# A nanobody against the strand face of Prp

A histidine lies among valine, phenylalanine and leucine side chains on the β-strands of this site, offering a hydrogen bond within a largely nonpolar patch. It belongs to the target, the ribosomal processing cysteine protease Prp from Eubacteriales.

Target sequence: MIHTVVFRDQEDRVRGFHISGHAGYGQAGEDVVCAAVSMLAINTANAIERLAEDRFSMTADDEKGDMLYSVEGIPSREASLLLEALVLGLEGMADDENYAEYIDLTFQEV

Starting nanobody: QVQLVESGGGLVQPGGSLRLSCAASGITSKYLVMGWYRQAPGKQRELVARSLTDRSAEYADSVKGRFTISRDNDKSTVYLQMNSLKPEDTAVYYCNIESYDLDELTSEESWGQGTQVTVSS

Predicted complex (target, then binder):
Amino acid sequence: MIHTVVFRDQEDRVRGFHISGHAGYGQAGEDVVCAAVSMLAINTANAIERLAEDRFSMTADDEKGDMLYSVEGIPSREASLLLEALVLGLEGMADDENYAEYIDLTFQEV
Amino acid sequence: QVQLVESGGGLVQPGGSLRLSCAASGITSKYLVMGWYRQAPGKQRELVARSLTDRSAEYADSVKGRFTISRDNDKSTVYLQMNSLKPEDTAVYYCNIESYDLDELTSEESWGQGTQVTVSS
Repeated sequence: MIHTVVFRDQEDRVRGFHISGHAGYGQAGEDVVCAAVSMLAINTANAIERLAEDRFSMTADDEKGDMLYSVEGIPSREASLLLEALVLGLEGMADDENYAEYIDLTFQEV
Repeated sequence: QVQLVESGGGLVQPGGSLRLSCAASGITSKYLVMGWYRQAPGKQRELVARSLTDRSAEYADSVKGRFTISRDNDKSTVYLQMNSLKPEDTAVYYCNIESYDLDELTSEESWGQGTQVTVSS
């Protein structure tokens, strides 16, 4: 199962995320979810880097399937939109009957 | 300094239950990943269960449906309810806490001293 934790601050802004439980080959359904989550996360990080002015930090451990991402300070309008688009994608997978057994989505206030 | 105090281990018959507790002090992080690992003699330490949030948990396949991790964030305490215990569950169980600093993206790992669980007839 792929675990996704989205960090929101007290003003309900997305500040980052933690993805884990994604490691190597598994069942076919889990592999599809793992690939989709990885693409969403990587594209979001790249989009913020290229399309927004925000600074960010990111760590990844491909062997453990672990990725941690955080935007420095209060996110810009552009970064906030891109992070909400990530949340939208994660919600879509977690609510989809074909994928829901392979992914969970929770929120952590920070 | 983070300090972990484990309790609840002991000797139990097959099919029995135990509840492990791990109380943490000195925590300043807003994001804690709390878990239980175990190590049997001659084996590597293995994950038993991880709690990422109060609603998100990961389990080893060997314990799914028998063990339940839970947490009390107000007390900084993590629990492991172990039901339908088998002799192969015999091990030293360790509490683990990963404290994350989300501004610097660093983490600190803290381990408990271990508590023995023995399942034998």

At the start, binder Y31 in CDR1 hydrogen-bonds to that histidine, Prp H18, while CDR2 lies over Prp H3, V5 and T106, and CDR3 reaches Prp F7, L68 and S70. However believable, the structures and binding effects described here are computed, not measured. Each step mutates the working design, meaning the best one so far.

## 1. S56→Y + Y100→E

S56→Y + Y100→E is predicted to bind much more weakly than the starting nanobody. Binder S56 hydrogen-bonds to Prp H3 and D104, and binder Y100 rests on Prp L68. The variant cannot be placed reliably, so added bulk at 56 and a charge beside leucine both remain possible causes.

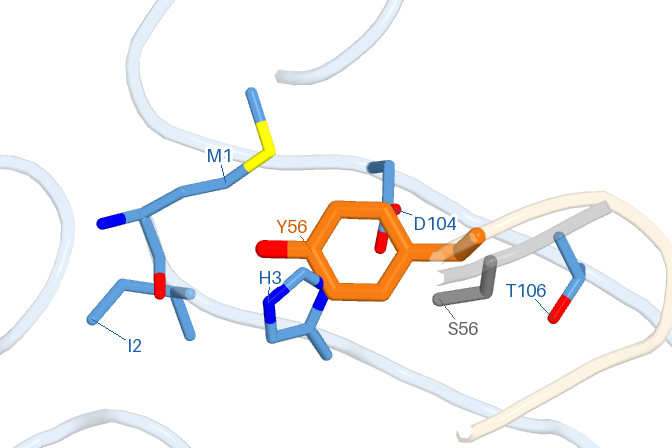
S56→Y overlaid on the earlier pose near Prp H3, D104 and T106, with the old side chain gray, the new one orange and target residues blue. Each close-up shows one of several predicted models, with close polar atoms joined by dashes; the text counts only contacts that most of the models share.

## 2. L52→Y + S56→K

L52→Y + S56→K comes out far behind in the prediction. The leucine covers Prp V5, and the serine bonds to Prp H3 and D104. Both replacements are longer and may not fit under CDR2, though no dependable structure shows where they go.

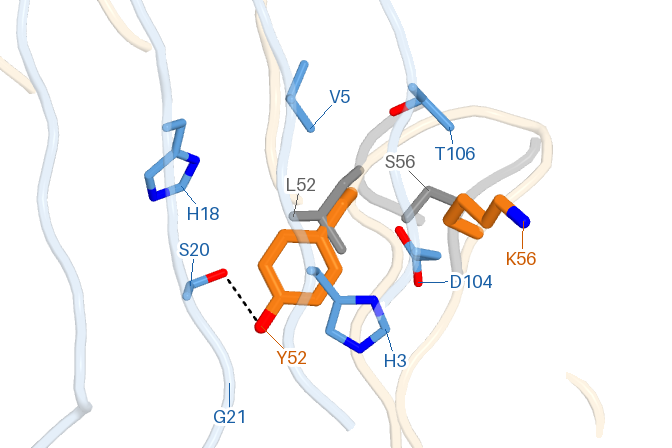
L52→Y + S56→K with Prp H3, V5, H18 and D104.

## 3. R55→E

R55→E is expected to hurt badly. The arginine only grazes Prp T106 and F107, which hardly explains why the variant has no clear binding position. Repulsion from nearby Prp D104 is one possibility.

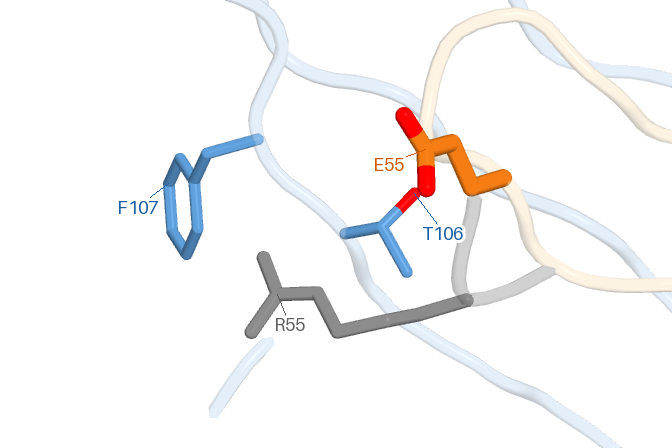
R55→E overlaid on the earlier pose beside Prp T106 and F107.

## 4. L105→H

L105→H is predicted to diminish binding sharply. This CDR3 leucine lies against Prp S57 and S70, and with histidine the complex becomes uncertain. Although both partners are serines, the spot seems to suit an aliphatic side chain better than a polar ring.

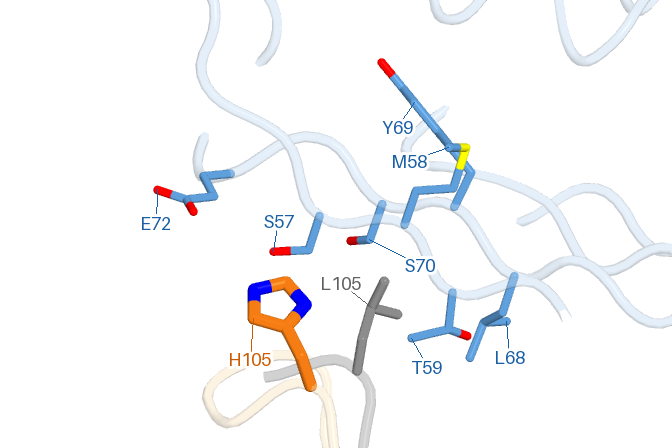
L105→H overlaid on the earlier pose among Prp S57, L68 and S70.

## 5. Y31→F + R50→Q

Together, Y31→F + R50→Q are predicted to be highly damaging. Binder Y31 nestles among Prp V5, F7, H18 and Q108, and phenylalanine lacks its hydrogen-bonding hydroxyl. Binder R50 in CDR2 merely brushes Prp S20. Losing the bond to Prp H18 is a plausible cause, but the variant has no trustworthy placement and neither mutation is tested alone.

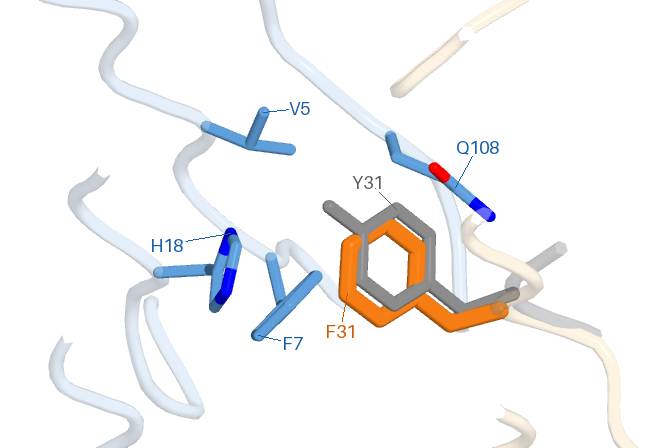
Y31→F with Prp V5, F7, H18 and Q108.

## 6. A57→T

With A57→T, the nanobody is predicted to bind far more weakly. This CDR2 alanine scarcely reaches Prp H3, and the threonine variant finds no convincing position. The contacts do not explain so large a loss.

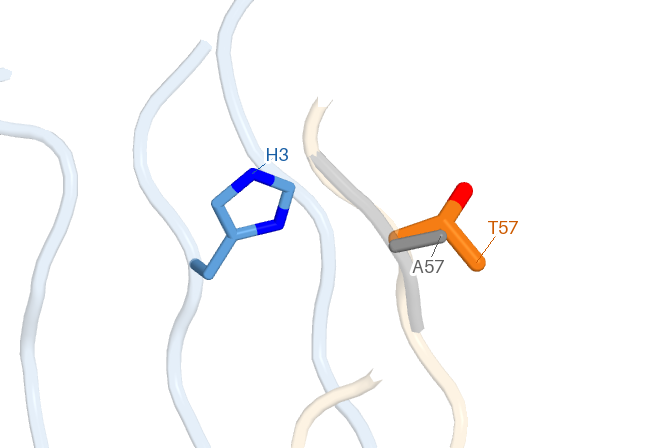
A57→T overlaid on the earlier pose next to Prp H3.

## 7. L52→D + Y100→N

The prediction puts L52→D + Y100→N far behind. The original side chains cover Prp V5 and L68 respectively, while the new ones cannot be located with confidence. Small polar groups probably make poor partners for these hydrocarbon surfaces, although the share of each mutation is unknown.

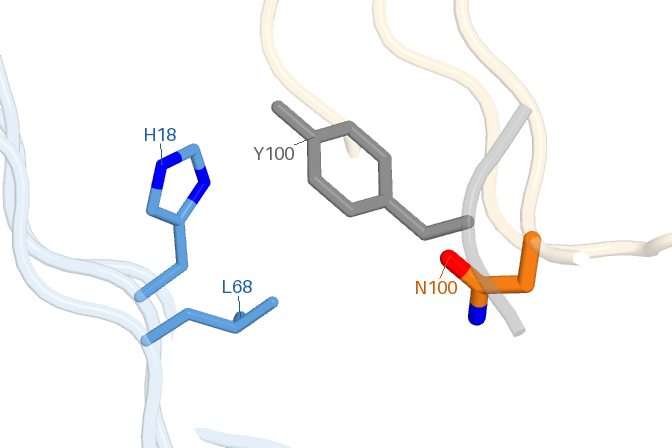
Y100→N overlaid on the earlier pose near Prp H18 and L68.

## 8. L52→T

L52→T alone is expected to hurt severely. The nanobody adopts a different pose, in which residue 52 meets Prp Q108 instead of V5. This suggests that leucine's nonpolar reach helps hold the original arrangement.

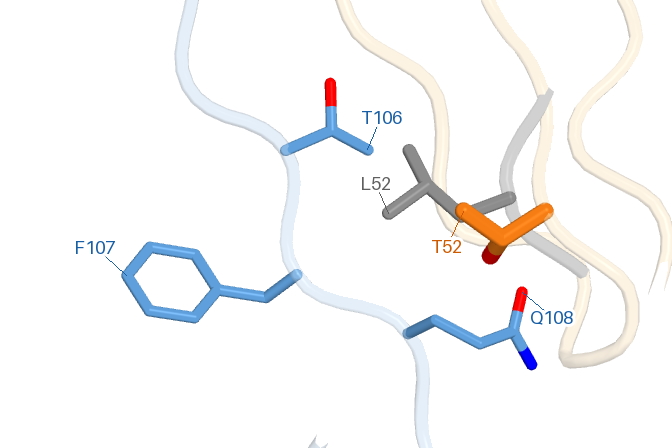
L52→T with the old binder overlaid on the new pose, near Prp T106, F107 and Q108.

## 9. Y31→G + A57→W

Y31→G + A57→W is predicted to be very damaging. Glycine removes the ring that meets Prp V5, F7, H18 and Q108, and tryptophan adds great bulk where alanine just skims Prp H3. Either could explain why no reliable complex emerges.

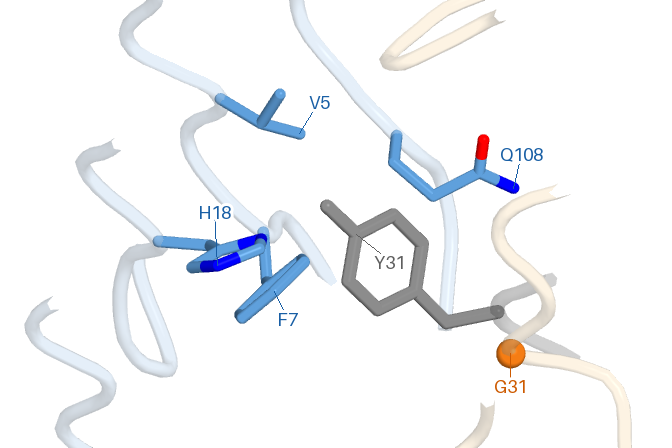
Y31→G overlaid on the earlier pose among Prp V5, F7, H18 and Q108.

## 10. Y31→I

Y31→I is predicted to diminish binding greatly, so the starting nanobody is still the working design. Isoleucine offers neither tyrosine's flat ring nor its hydrogen bond to Prp H18, and the variant's placement is doubtful. Hydrophobicity alone appears insufficient here.

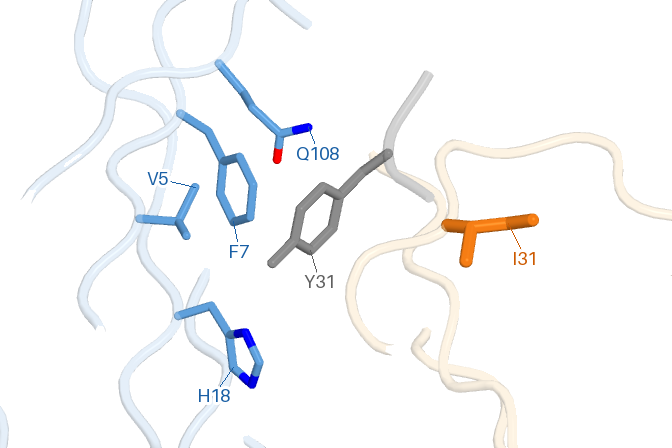
Y31→I with Prp V5, F7, H18 and Q108.

## 11. R50→F + E104→G

R50→F + E104→G is predicted to bind more tightly and becomes the working design. Phenylalanine, like arginine, only grazes Prp S20. In CDR3, the glutamate has no lasting partner, and the glycine lightly touches Prp S57.

Elsewhere, binder E58 gains a hydrogen bond to Prp H3, while binder Y31 loses its packing against Prp V5 and Q108. Neither new residue contributes much contact, so the benefit may be indirect, perhaps through glycine letting the loop settle differently.

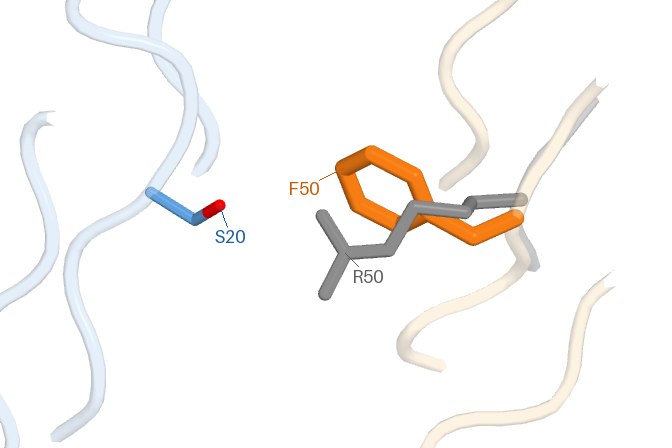
R50→F beside Prp S20.

## 12. T53→I

T53→I comes out far behind the new working design in the prediction. This CDR2 threonine both leans on Prp V5 and hydrogen-bonds to Prp T106. Isoleucine keeps the branching but is larger and has no hydroxyl, which may be why the variant cannot be positioned securely.

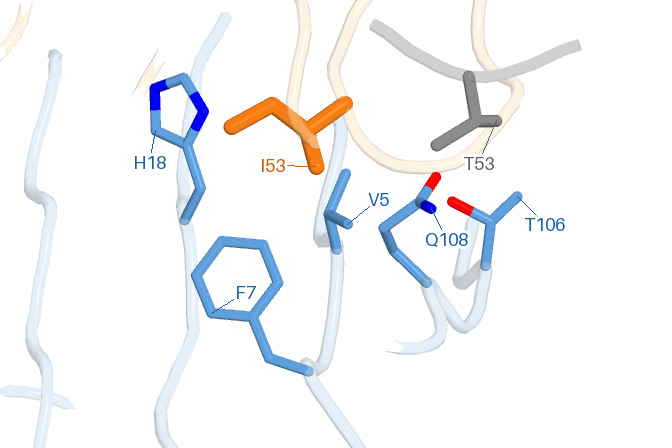
T53→I overlaid on the earlier pose near Prp V5, T106 and Q108.

## 13. L102→F

L102→F is expected to hurt considerably. The CDR3 leucine sits against Prp F7 and V110 and makes a backbone hydrogen bond to Prp S70. Phenylalanine touches the same residues but loses that bond.

New contacts appear, between binder Y31 and Prp Q108, binder L52 and Prp H18, and the backbone of binder G104 and Prp S57, yet they do not compensate. The larger ring may push the loop out of its preferred alignment.

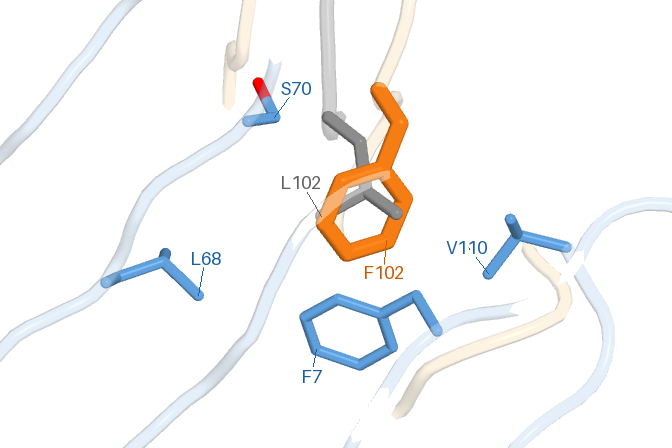
L102→F with Prp F7, L68, S70 and V110.

## 14. L105→H

On this working design, L105→H is again predicted to be strongly damaging. The leucine now spans Prp S57, M58, L68, Y69 and S70. Histidine contacts only Prp S57, to which it hydrogen-bonds, while binder Y31 regains Prp Q108. A polar bond seems a poor exchange for that broad packing.

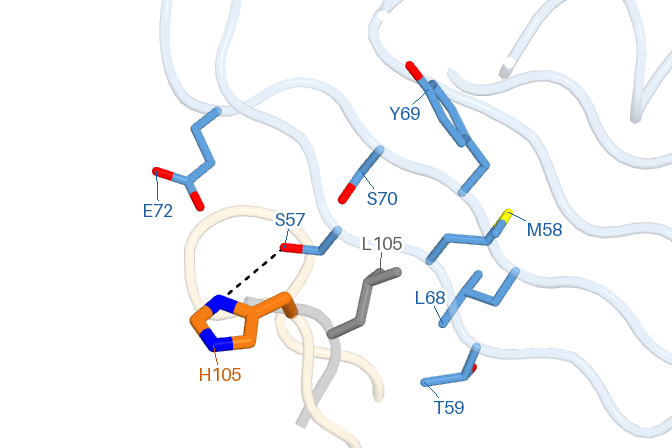
L105→H among Prp S57, M58, L68, Y69 and S70.

## 15. F50→R + L102→I

F50→R + L102→I is predicted to boost binding, and both mutations are carried forward. Where phenylalanine hardly reaches Prp S20, the restored arginine hydrogen-bonds to it and forms a salt bridge with Prp D66, although it also lies against the like-charged Prp K64. Isoleucine preserves leucine's packing with Prp F7 and V110 and the backbone bond to Prp S70.

Binder Y31 recovers Prp Q108, binder L52 trades Prp H3 for H18, and the hydrogen bond of binder E58 moves from Prp H3 to S20. The arginine's new partners offer an attractive explanation, but it lacks these bonds in the starting nanobody, so the CDR3 changes may help position it.

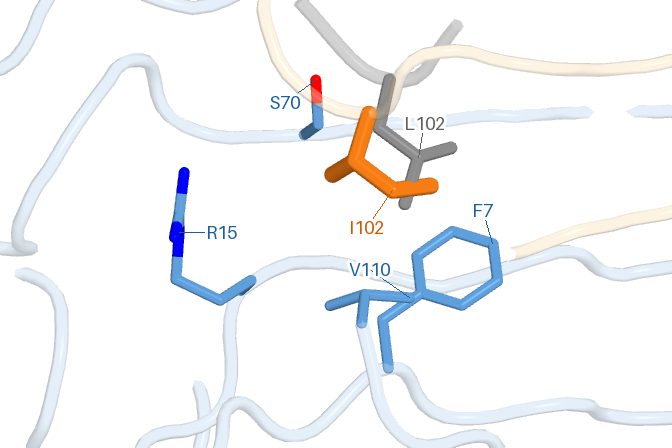
L102→I with Prp F7, R15, S70 and V110.

## 16. R55→V + N96→G

The pair R55→V + N96→G is predicted to bind much more weakly. Binder R55 makes only glancing contact with Prp D104 and T106, as binder N96 does with Prp K64, and the variant has no well-defined pose. These contacts explain little, though glycine at the base of CDR3 might loosen the loop.

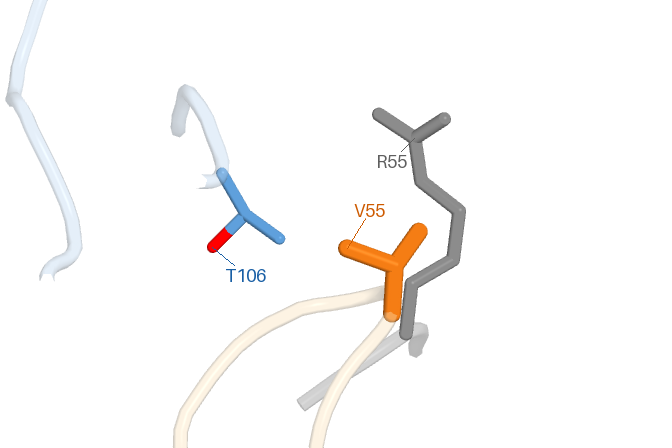
R55→V overlaid on the earlier pose beside Prp T106.

## 17. E58→S

E58→S is predicted to be advantageous and joins the working design. The CDR2 glutamate rests on Prp H3 and hydrogen-bonds to Prp S20, but it also sits close to the negative Prp D66. Serine gives up those interactions and keeps just a light touch on Prp H3. Relief from charge repulsion probably outweighs the lost contacts.

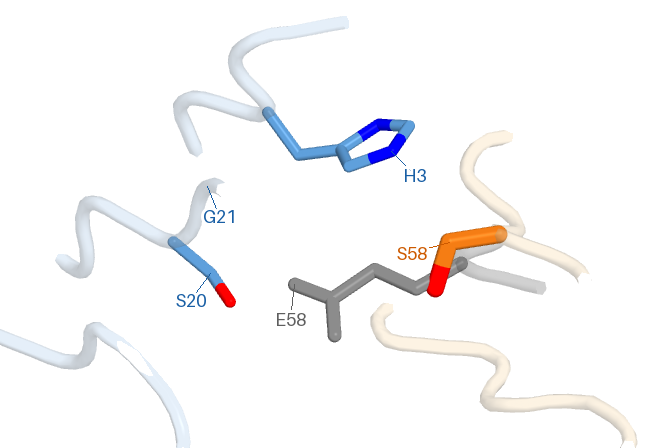
E58→S near Prp H3, S20 and G21.

## 18. R55→E + S107→H

R55→E + S107→H falls far behind in the prediction. Binder R55 skims Prp T106, binder S107 in CDR3 has no consistent partner, and the variant's position is unresolved. The contacts give no clear reason, but step 3 suggests that the charge reversal could be enough.

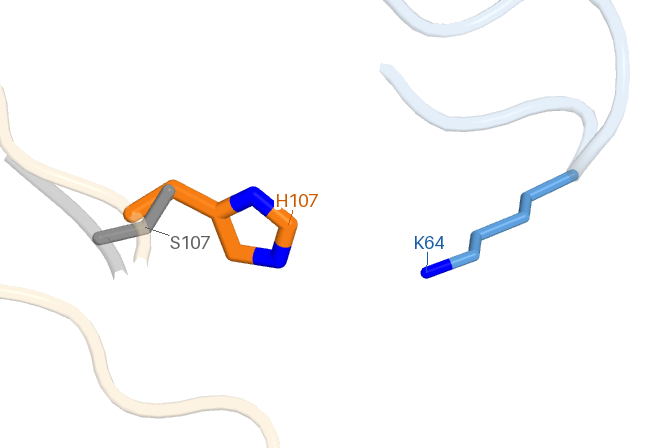
S107→H overlaid on the earlier pose near Prp K64.

## 19. S56→V + Y100→A

S56→V + Y100→A is predicted to diminish binding markedly. Valine lies against Prp H3 and T106 but cannot make serine's hydrogen bonds to Prp H3 and D104. Alanine hardly reaches Prp L68, which tyrosine covers.

The losses spread, as binder K30 and Y31 give up their respective bond and packing with Prp Q108, and binder T53 loses its bond to Prp T106. Either mutation, or both, may shift how the nanobody sits.

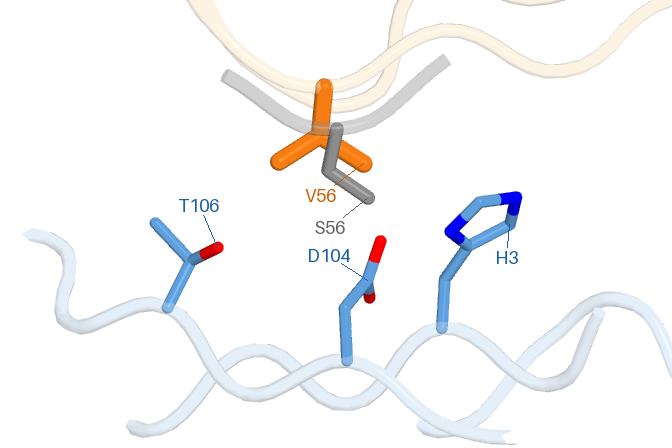
S56→V with Prp H3, D104 and T106.

## The resulting design

The best design is the one from step 17, which is predicted to bind far more tightly than the starting nanobody. It carries E58→S + L102→I + E104→G, with position 50 back at arginine.

Final sequence: QVQLVESGGGLVQPGGSLRLSCAASGITSKYLVMGWYRQAPGKQRELVARSLTDRSASYADSVKGRFTISRDNDKSTVYLQMNSLKPEDTAVYYCNIESYDIDGLTSEESWGQGTQVTVSS

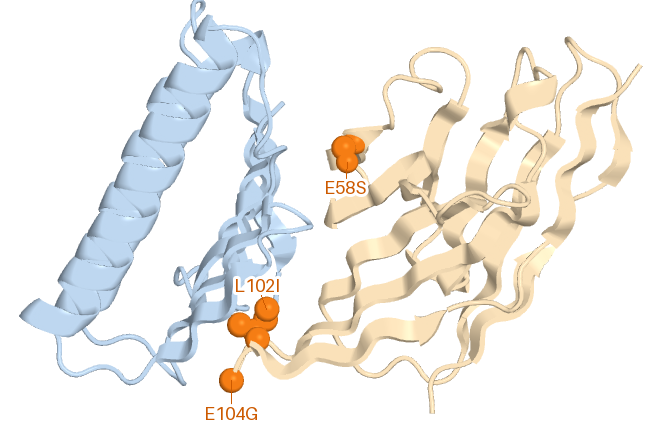
The final complex, with Prp pale blue, the nanobody pale orange and the side chains that differ from the start as orange spheres.

## What Prp wants from a binder

The predictions favor close nonpolar coverage of the strands, held by hydrogen bonds. On the binder, that means tyrosine at 31 for Prp H18 and its neighbors, leucine at 52 over Prp V5, and leucine at 105 across Prp S57, M58 and L68 to S70. Binder position 102 suits isoleucine or leucine against Prp F7 and V110, with its backbone bonded to Prp S70. Small hydroxyl side chains are favored at binder 53, for Prp T106, and at 56, for Prp H3 and D104. The evidence for binder S56, and for binder Y100 over Prp L68, comes only from paired mutations.

Near Prp D66, the predictions favor arginine at binder 50 and a small neutral residue at 58 in place of an acid. Glycine at binder 104 accompanies the gains but is never tested alone. Acidic residues find partners elsewhere in the final model, where binder E98 and E109 pair with Prp K64, and binder D103 with Prp R15.

The predictions argue against rings at binder 102 or 105, short polar residues at 52, and replacing the tyrosine at 31 or the hydroxyl at 53. They also favor keeping binder R55 and A57, where mutations are expected to be very costly even though these residues make little contact.